Fitting a nanobody to a DUF4440 domain-containing protein

A binder at this site has to cover exposed hydrocarbon while accommodating the charges around it. The target, a DUF4440 domain-containing protein from Pseudohongiella, presents an N-terminal helix that mixes nonpolar and acidic side chains, with a strand alongside. Burying the nonpolar groups is favorable, but taking water from a charge is costly unless a partner replaces it.

The target sequence is: MFESVVMLEIELHDPSVRRNIARLEELLHDDFIEIGRSGAIYDKQQVMSLLMSAAPVDVVSQDYVEHLAGDDLMLITYRSAHVDSEGVLTNFARRSSLWQQSGSGWRLRFHQGTPTDAFDKNKT

The starting nanobody is: EVQLVESGGGQVETGGSLRLSCQASGSIPKIKYMAWFRQRPGKEREFVATIHVATGSTTYGSSVKGRFTISRDNAKSTVYLQMNSLKPEDTAVYYCYAYDPGDGSWGQGTQVTVSS

A model of the two together, with the target as the first chain:
């Protein structure tokens, strides 16, 4: 069955998934590495701990591009922001994610966010 | 099990519009996202748009942003794709996709052909 890494990435933005240890274990590769917008580096357990302890945030994402990088590798890029309770966008970033296919499905192997200029959602 | 039936495909001239529909049946209460994908001739299936069933939040691929709009009618278990300002490169088979975390269901697809 074809599985879309874009849908898996969007799933990881959902606050209910970010609070679900079992689902995070399924979606994150054991060797997962993230480089945050600040330049800080996190491994799987550090990211899971941060997600479990952080206040929920609403994430919007757009401009997804899929790049088949190998038989078992998909690179995706997109833009993201956080949405506050008044609908204001903050924390603008360009994001890249490398998903690696295994016997149990796709797992996120690497993620990096890079600060970027503000953008309006869905502007052409 | 979820069954998906797409409709609304066809031929249209460059600059024209089409509206695709996807009706879901079966185990609908478990669906978290409804989405559209497309497969252009000789290309891999690619993401077009998705809508979160409960919140209505939408997300688009970069090639269709500003021209396509995904929407839903939960009472009819139906999602729509309004396609405006169509270009020849939008020619593809469009697939509806229903996603429940860990499990996704595909429709059979509907052909859209945009002539120059």
């Amino acid at each position: 069955m074809f599985e879309s890494v874009v849908m898996l990435e969007i799933e990881l933005h959902d606050p209910s998934v970010r609070r679900n240890i079992a689902r995070l274990e399924e979606l994150l590769h054991d060797d997962f590495i993230e480089i945050g917008r600040s330049g800080a580096i996190y491994d799987k357990q550090q990211v899971m701990s941060l997600l479990m302890s952080a206040a929920p945030v609403d994430v919007v994402s757009q401009d997804y591009v899929e790049h088949l990088a190998g038989d078992d590798l998909m690179l995706i890029t997109y833009r993201s922001a956080h949405v506050d309770s008044e609908g204001v966008l903050t924390n603008f970033a360009r994001r890249s994610s490398l998903w690696q296919q295994s016997g149990s499905g796709w797992r996120l192997r690497f993620h990096q966010g890079t600060p970027t200029d503000a953008f309006d959602k869905n502007k052409t | 099990e979820v069954q998906l039936v797409e409709s609304g495909g066809g031929q249209v001239e460059t600059g024209g519009s089409l509206r695709l529909s996807c009706q879901a049946s079966g185990s609908i209460p478990k669906i978290k996202y409804m989405a559209w994908f497309r497969q252009r001739p000789g290309k891999e299936r690619e993401f077009v748009a998705t809508i979160h069933v409960a919140t209505g939040s939408t997300t688009y691929g970069s090639s269709v942003k500003g021209r396509f709009t995904i929407s839903r009618d939960n009472a009819k278990s139906t999602v729509y794709l309004q396609m405006n300002s169509l270009k020849p490169e939008d020619t593809a088979v469009y697939y509806c996709y229903a996603y429940d975390p860990g499990d996704g269901s595909w429709g059979q697809g509907t052909q859209v052909t945009v002539s120059s």

Numbering runs sequentially along each chain and follows no antibody scheme. All structures and outcomes here are computed predictions, untested by experiment.

At the start, binder Y33, F37, Y97 and Y99 gather around target M7, while binder residues 60 and 62 form backbone hydrogen bonds to the target's D63 and Y64. Every substitution is in the binder, and each mutant is compared with the baseline, the best design so far.

The Y99H/G104Y change in CDR3 seems to help predicted binding. Histidine keeps the contact with target M7 and the hydrogen bond to E11, though not the one to R23. Where glycine only grazed target M1, tyrosine lies against F2 and E3, and binder R45 and Y97 gain hydrogen bonds to the target backbone. The new ring may steady the target's N-terminus, but neither substitution is tested alone. This mutant becomes the baseline.

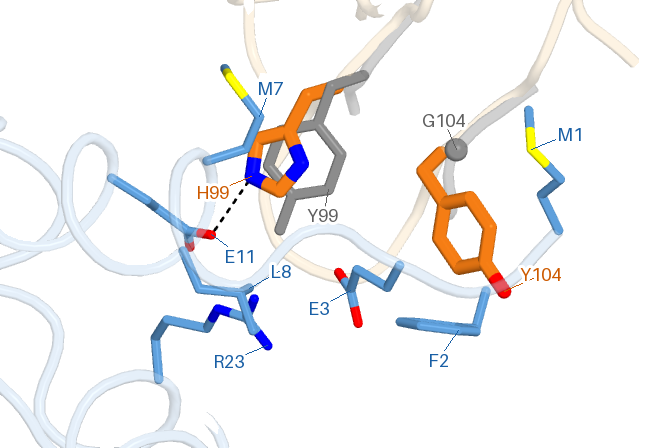
Y99H/G104Y beside target M1, F2, E3, M7, E11 and R23, with old side chains gray, new ones orange and target residues blue. Throughout, dashed lines are the polar contacts of just the one model drawn; the discussion ignores those that don't recur across predictions.

Following Y104D, predicted binding is reduced. The ring's contacts with target F2 and E3 give way to a carboxylate near E3, and the new hydrogen bonds from binder R45 and Y97 disappear. Lost packing and charge repulsion probably both contribute.

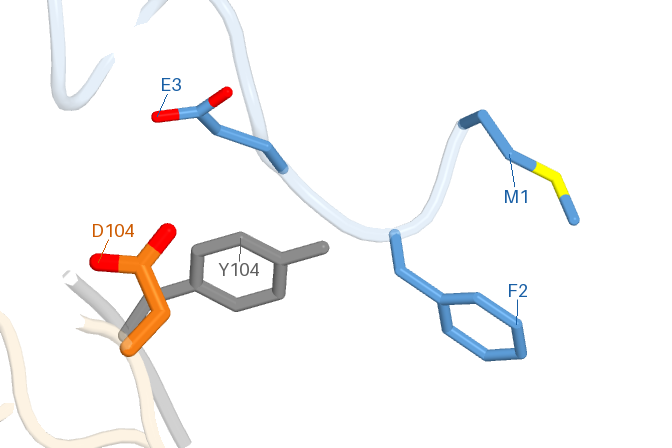
Y104D near target M1, F2 and E3.

T59S, in CDR2, is expected to leave the nanobody binding about as tightly. Serine loses threonine's contact with target Y64 but keeps the hydrogen bond to the S61 backbone and bonds further to that residue, perhaps an even trade. The baseline keeps threonine.

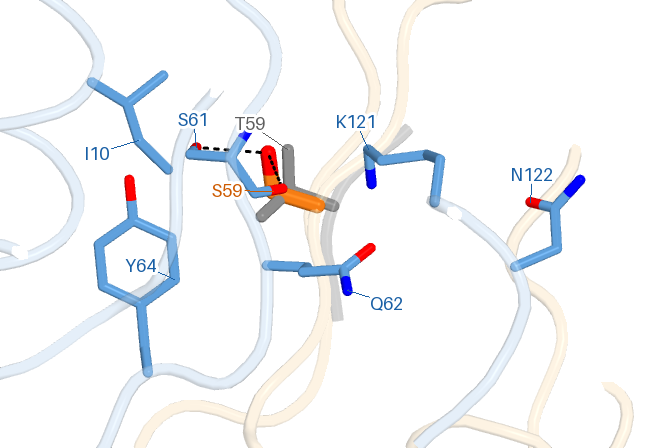
T59S near target I10, S61 and Y64.

The effect of Y97W on predicted binding is strongly negative. This CDR3 tyrosine rests against target S4 and M7 and hydrogen-bonds to the S4 backbone. The mutant cannot be placed on the target with confidence, so we can only suspect that the larger indole does not fit.

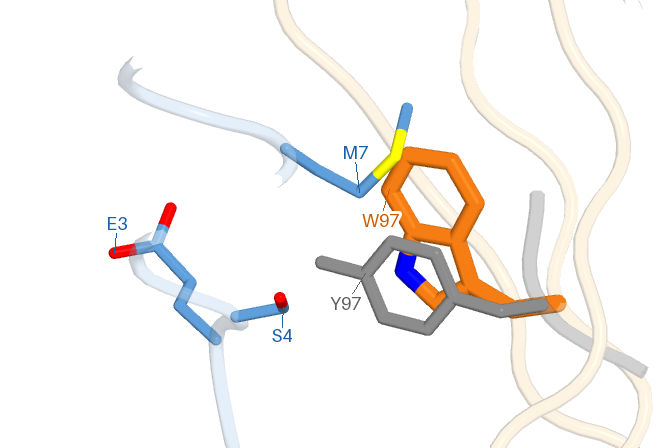
Y97W with target E3, S4 and M7.

When you put Y33N/Y104R into the binder, predicted affinity falls sharply. In CDR1, Y33 covered target M7 and I10 and hydrogen-bonded to D14, whereas asparagine only brushes I10. R104 leaves target F2 and E3 for a salt bridge with E11, close to the positive R23, and the whole pose shifts. Removing both rings at once may loosen the fit, but the blame cannot be divided.

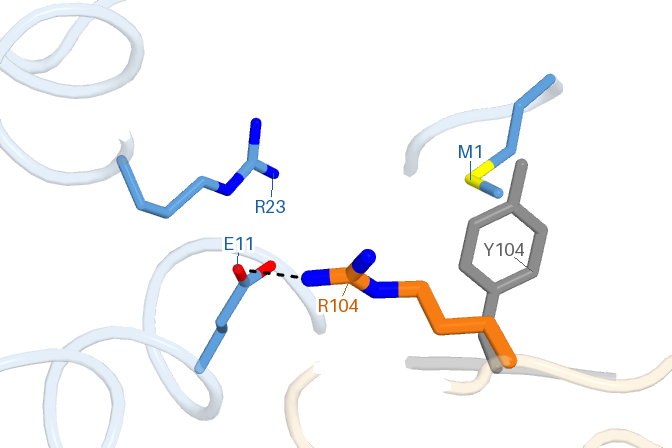
Y104R with target M1, E11 and R23, the old binder laid onto the new pose.

Note on Y33P: predicted binding stays about level. Proline gives up target I10 and D14 and hardly reaches M7, although binder A35 now touches M7. The contacts do not explain why so much can go at so little cost. The baseline is unchanged.

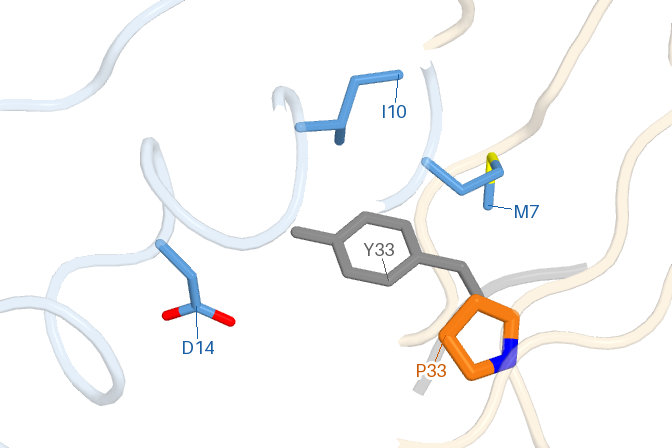
Y33P near target M7, I10 and D14.

The T59I change seems, by prediction, to help. Isoleucine sacrifices the hydrogen bond to the target S61 backbone and sits against both I10 and Y64. It keeps threonine's branched shape without the hydroxyl, which plausibly suits the nonpolar surface between helix and strand. I59 enters the baseline.

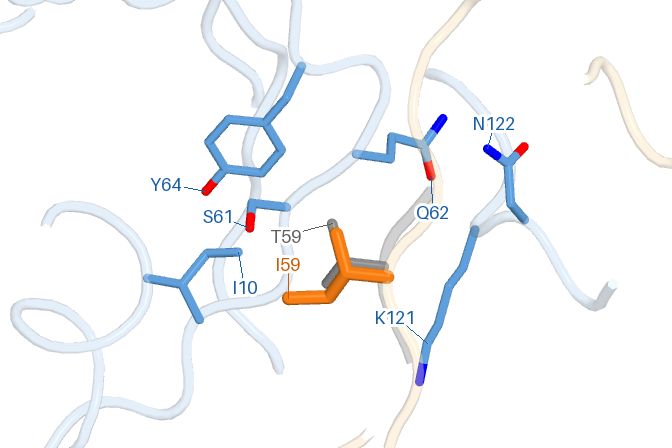
T59I among target I10, S61 and Y64.

Following Y33W, modelled binding is enhanced. Tryptophan meets the same target residues as tyrosine, M7 and I10, while binder F47 and Y104 gain hydrogen bonds involving target E66 and M1. The broader ring may cover this patch more fully, though the proline result warns against a simple size rule. W33 is carried forward.

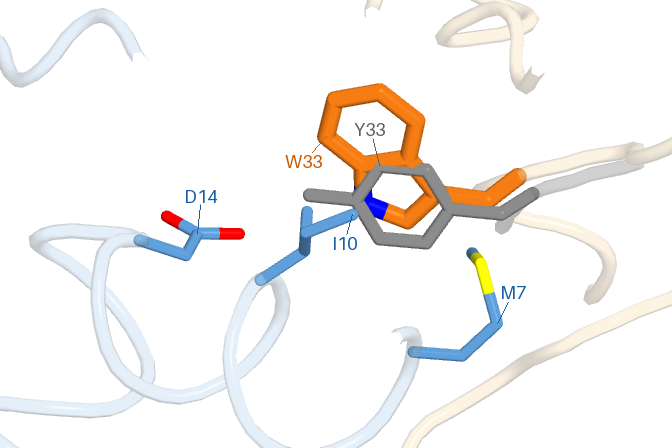
Y33W beside target M7, I10 and D14.

H99I/Y104M is expected to leave the nanobody binding far less tightly. Histidine touched target M7 and L8 and hydrogen-bonded to E11; isoleucine scarcely reaches M7 and has no polar group to offer. Methionine stays near target M1 and E3 but loses F2 and the hydrogen bond to M1. Either loss could matter, and hydrophobicity alone appears insufficient for this pair.

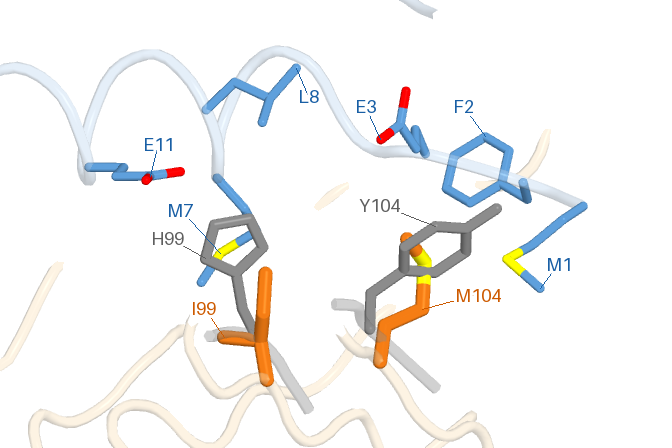
H99I/Y104M with target M1, F2, E3, M7, L8 and E11.

The predicted effect of P101S/G102D on binding is negative. In CDR3, proline leaned on target E11 and R23, and glycine lay just within reach of R23. Neither replacement holds a steady contact, so the aspartate finds no salt bridge with that arginine. Losing proline's rigidity or glycine's backbone freedom may also unsettle the loop.

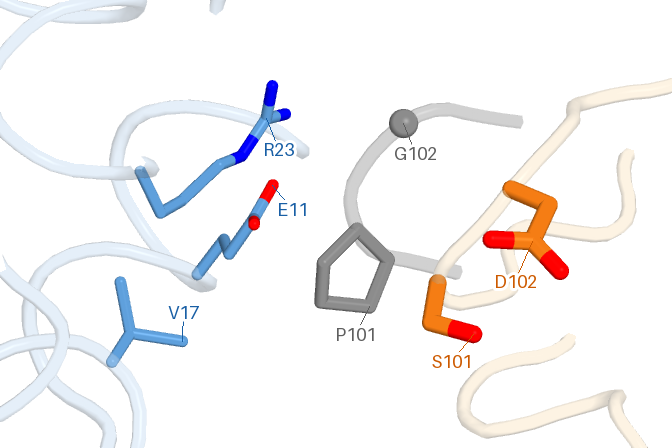
P101S/G102D near target E11, V17 and R23.

When you put I59L/G102R into the binder, computed affinity drops steeply. Leucine, branched one carbon farther out, keeps target I10 but loses Y64, and the backbone bond between binder S62 and target Y64 goes too. R102 gains a salt bridge to target E26, and binder R45 one to E66. These evidently fail to compensate, though either substitution could be responsible for the drop.

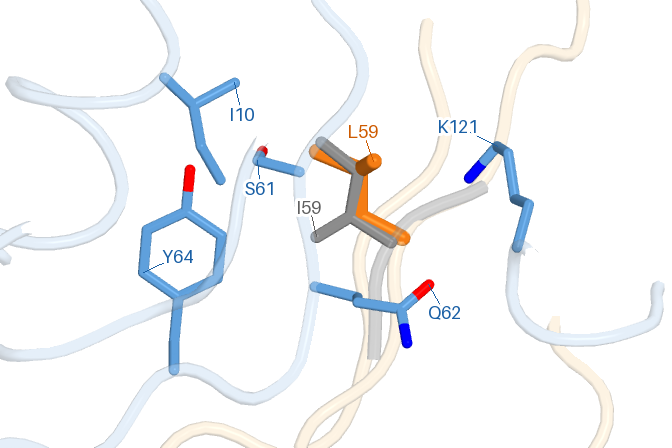
I59L near target I10, S61 and Y64.

Note on Y104F: predicted binding holds roughly steady. Phenylalanine lacks the hydrogen bond to the target M1 backbone but still contacts M1, F2 and E3. This suggests that the ring matters more than its hydroxyl. The baseline retains tyrosine.

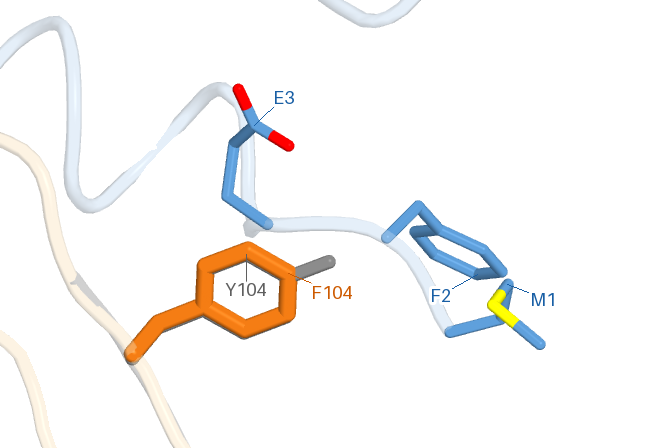
Y104F against target M1, F2 and E3.

The G102F change seems to hurt predicted binding. Glycine was only fleetingly near target R23, and phenylalanine finds no lasting partner. The contacts explain little; the loop may prefer glycine's flexibility, which would also fit the aspartate and arginine mutants.

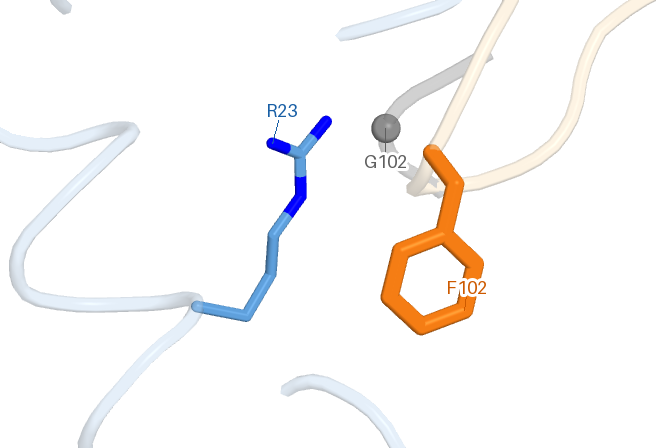
G102F near target R23.

Following Y97W, now on the baseline carrying I59 and W33, predicted binding is greatly reduced. Tyrosine here contacts target E3 and M7 and still bonds to the S4 backbone. Again tryptophan yields no reliable placement, suggesting a local constraint that gains elsewhere cannot offset.

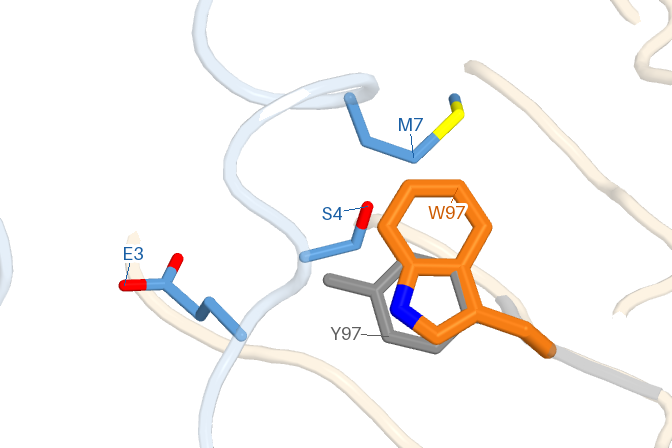
Y97W with target E3, S4 and M7, the variant laid onto the earlier design's pose.

H99Y/Y104S is expected to leave the nanobody binding less tightly. The restored Y99 still touches target M7 and hydrogen-bonds to E11, but misses L8. Serine abandons target M1, F2 and E3, and binder Y97 loses its bond to S4. That resembles Y104D and hints at the missing ring, although Y99 may contribute.

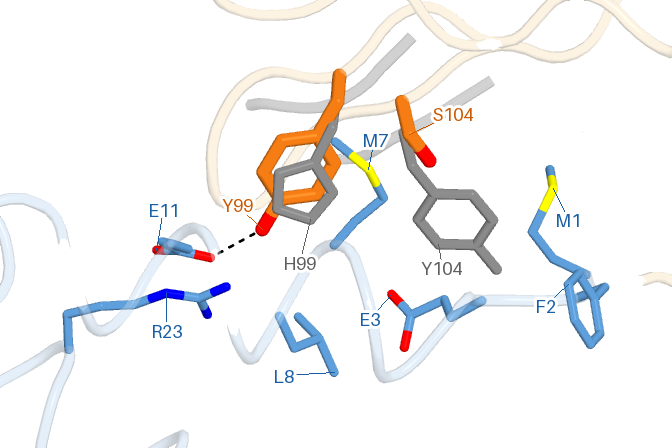
H99Y/Y104S with target M1, F2, E3, M7, L8 and E11.

The effect of Y97K/P101L on modelled binding is strongly negative. Lysine makes only glancing contact with target S4 and M7, without tyrosine's hydrogen bond. L101 trades proline's packing against target E11 and R23 for a backbone bond to E11. Binder H99 loses target L8 and Y104 loses F2, so the pair seems to disturb much of CDR3.

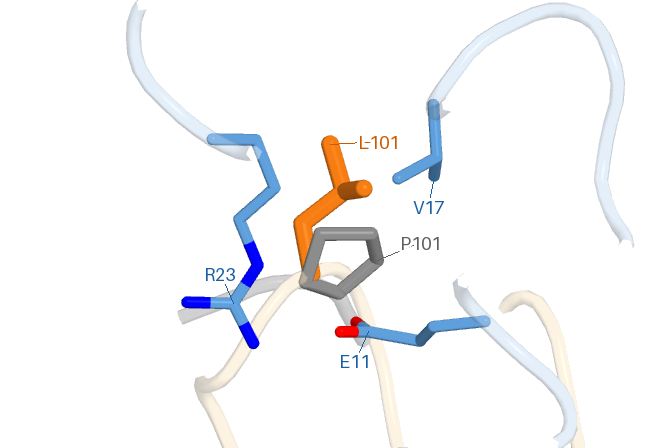
P101L near target E11, V17 and R23.

When you put W33I into the binder, predicted affinity falls a long way. Isoleucine only skims target M7 and I10, which tryptophan covered, and backbone bonds from binder F47 and S62 to the target's E66 and Y64 vanish. Since proline was tolerated in an earlier baseline, this wider disruption may matter more than the lost bulk.

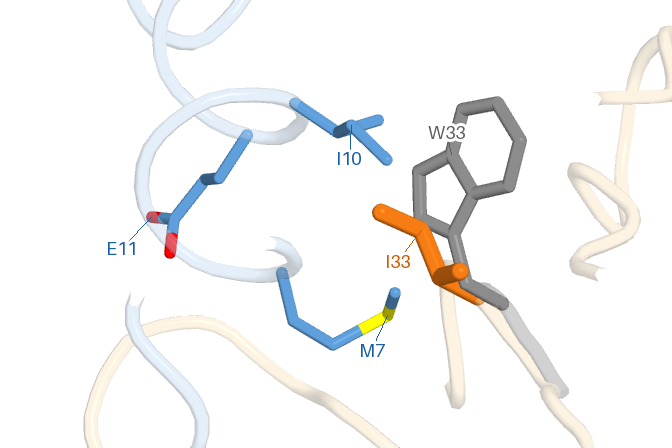
W33I near target M7, I10 and E11.

Note on I59T: predicted binding goes down. Threonine still touches target I10 and Y64 and recovers its hydrogen bond to the S61 backbone. The reversal agrees with T59I: fuller nonpolar contact is probably worth more here than that bond.

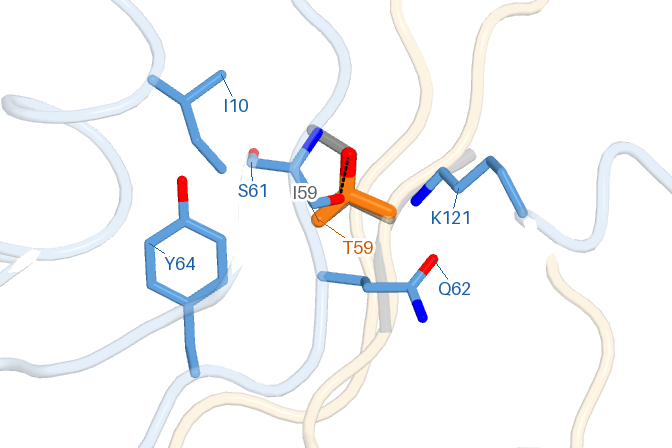
I59T among target I10, S61 and Y64.

The K32R change in CDR1 seems to do little to predicted binding. Arginine reproduces lysine's salt bridge with target D14 and hydrogen bond to S16, so either positive group appears adequate. Lysine stays.

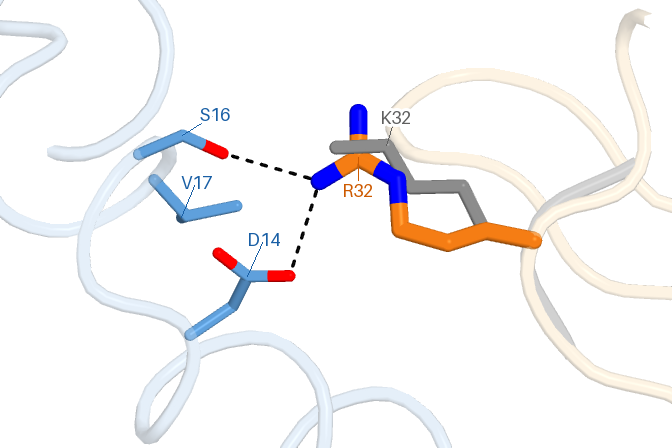
K32R beside target D14, S16 and V17.

The best design is therefore the baseline carrying Y33W/T59I/Y99H/G104Y, predicted to bind far better than the start, with a confidently modelled interface.

Its sequence is: EVQLVESGGGQVETGGSLRLSCQASGSIPKIKWMAWFRQRPGKEREFVATIHVATGSTIYGSSVKGRFTISRDNAKSTVYLQMNSLKPEDTAVYYCYAHDPGDYSWGQGTQVTVSS

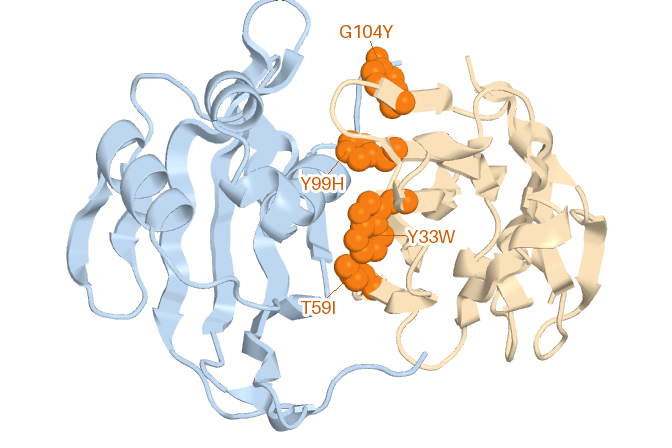
The final complex, target pale blue and binder pale orange, with side chains that differ from the start as orange spheres.

The predictions favor a binder that surrounds target M7 and I10 and reaches out to the N-terminus. At binder position 33 they favor tryptophan, and at 59 isoleucine, bridging target I10 and Y64. Position 97 does best as tyrosine, bonded to the target S4 backbone, and 104 as tyrosine or phenylalanine against target M1, F2 and E3. At the charged rim, the favored design offers H99 to target E11 and lysine or arginine at 32 to target D14, while keeping P101, G102 and the backbone bonds to the target's D63 to E66 stretch.

The predictions disfavor tryptophan at 97, isoleucine at 33, an acid at 104 and phenylalanine at 102. They also caution against chasing polar contacts, since a new salt bridge or hydrogen bond repeatedly fails to make up for a poorer fit.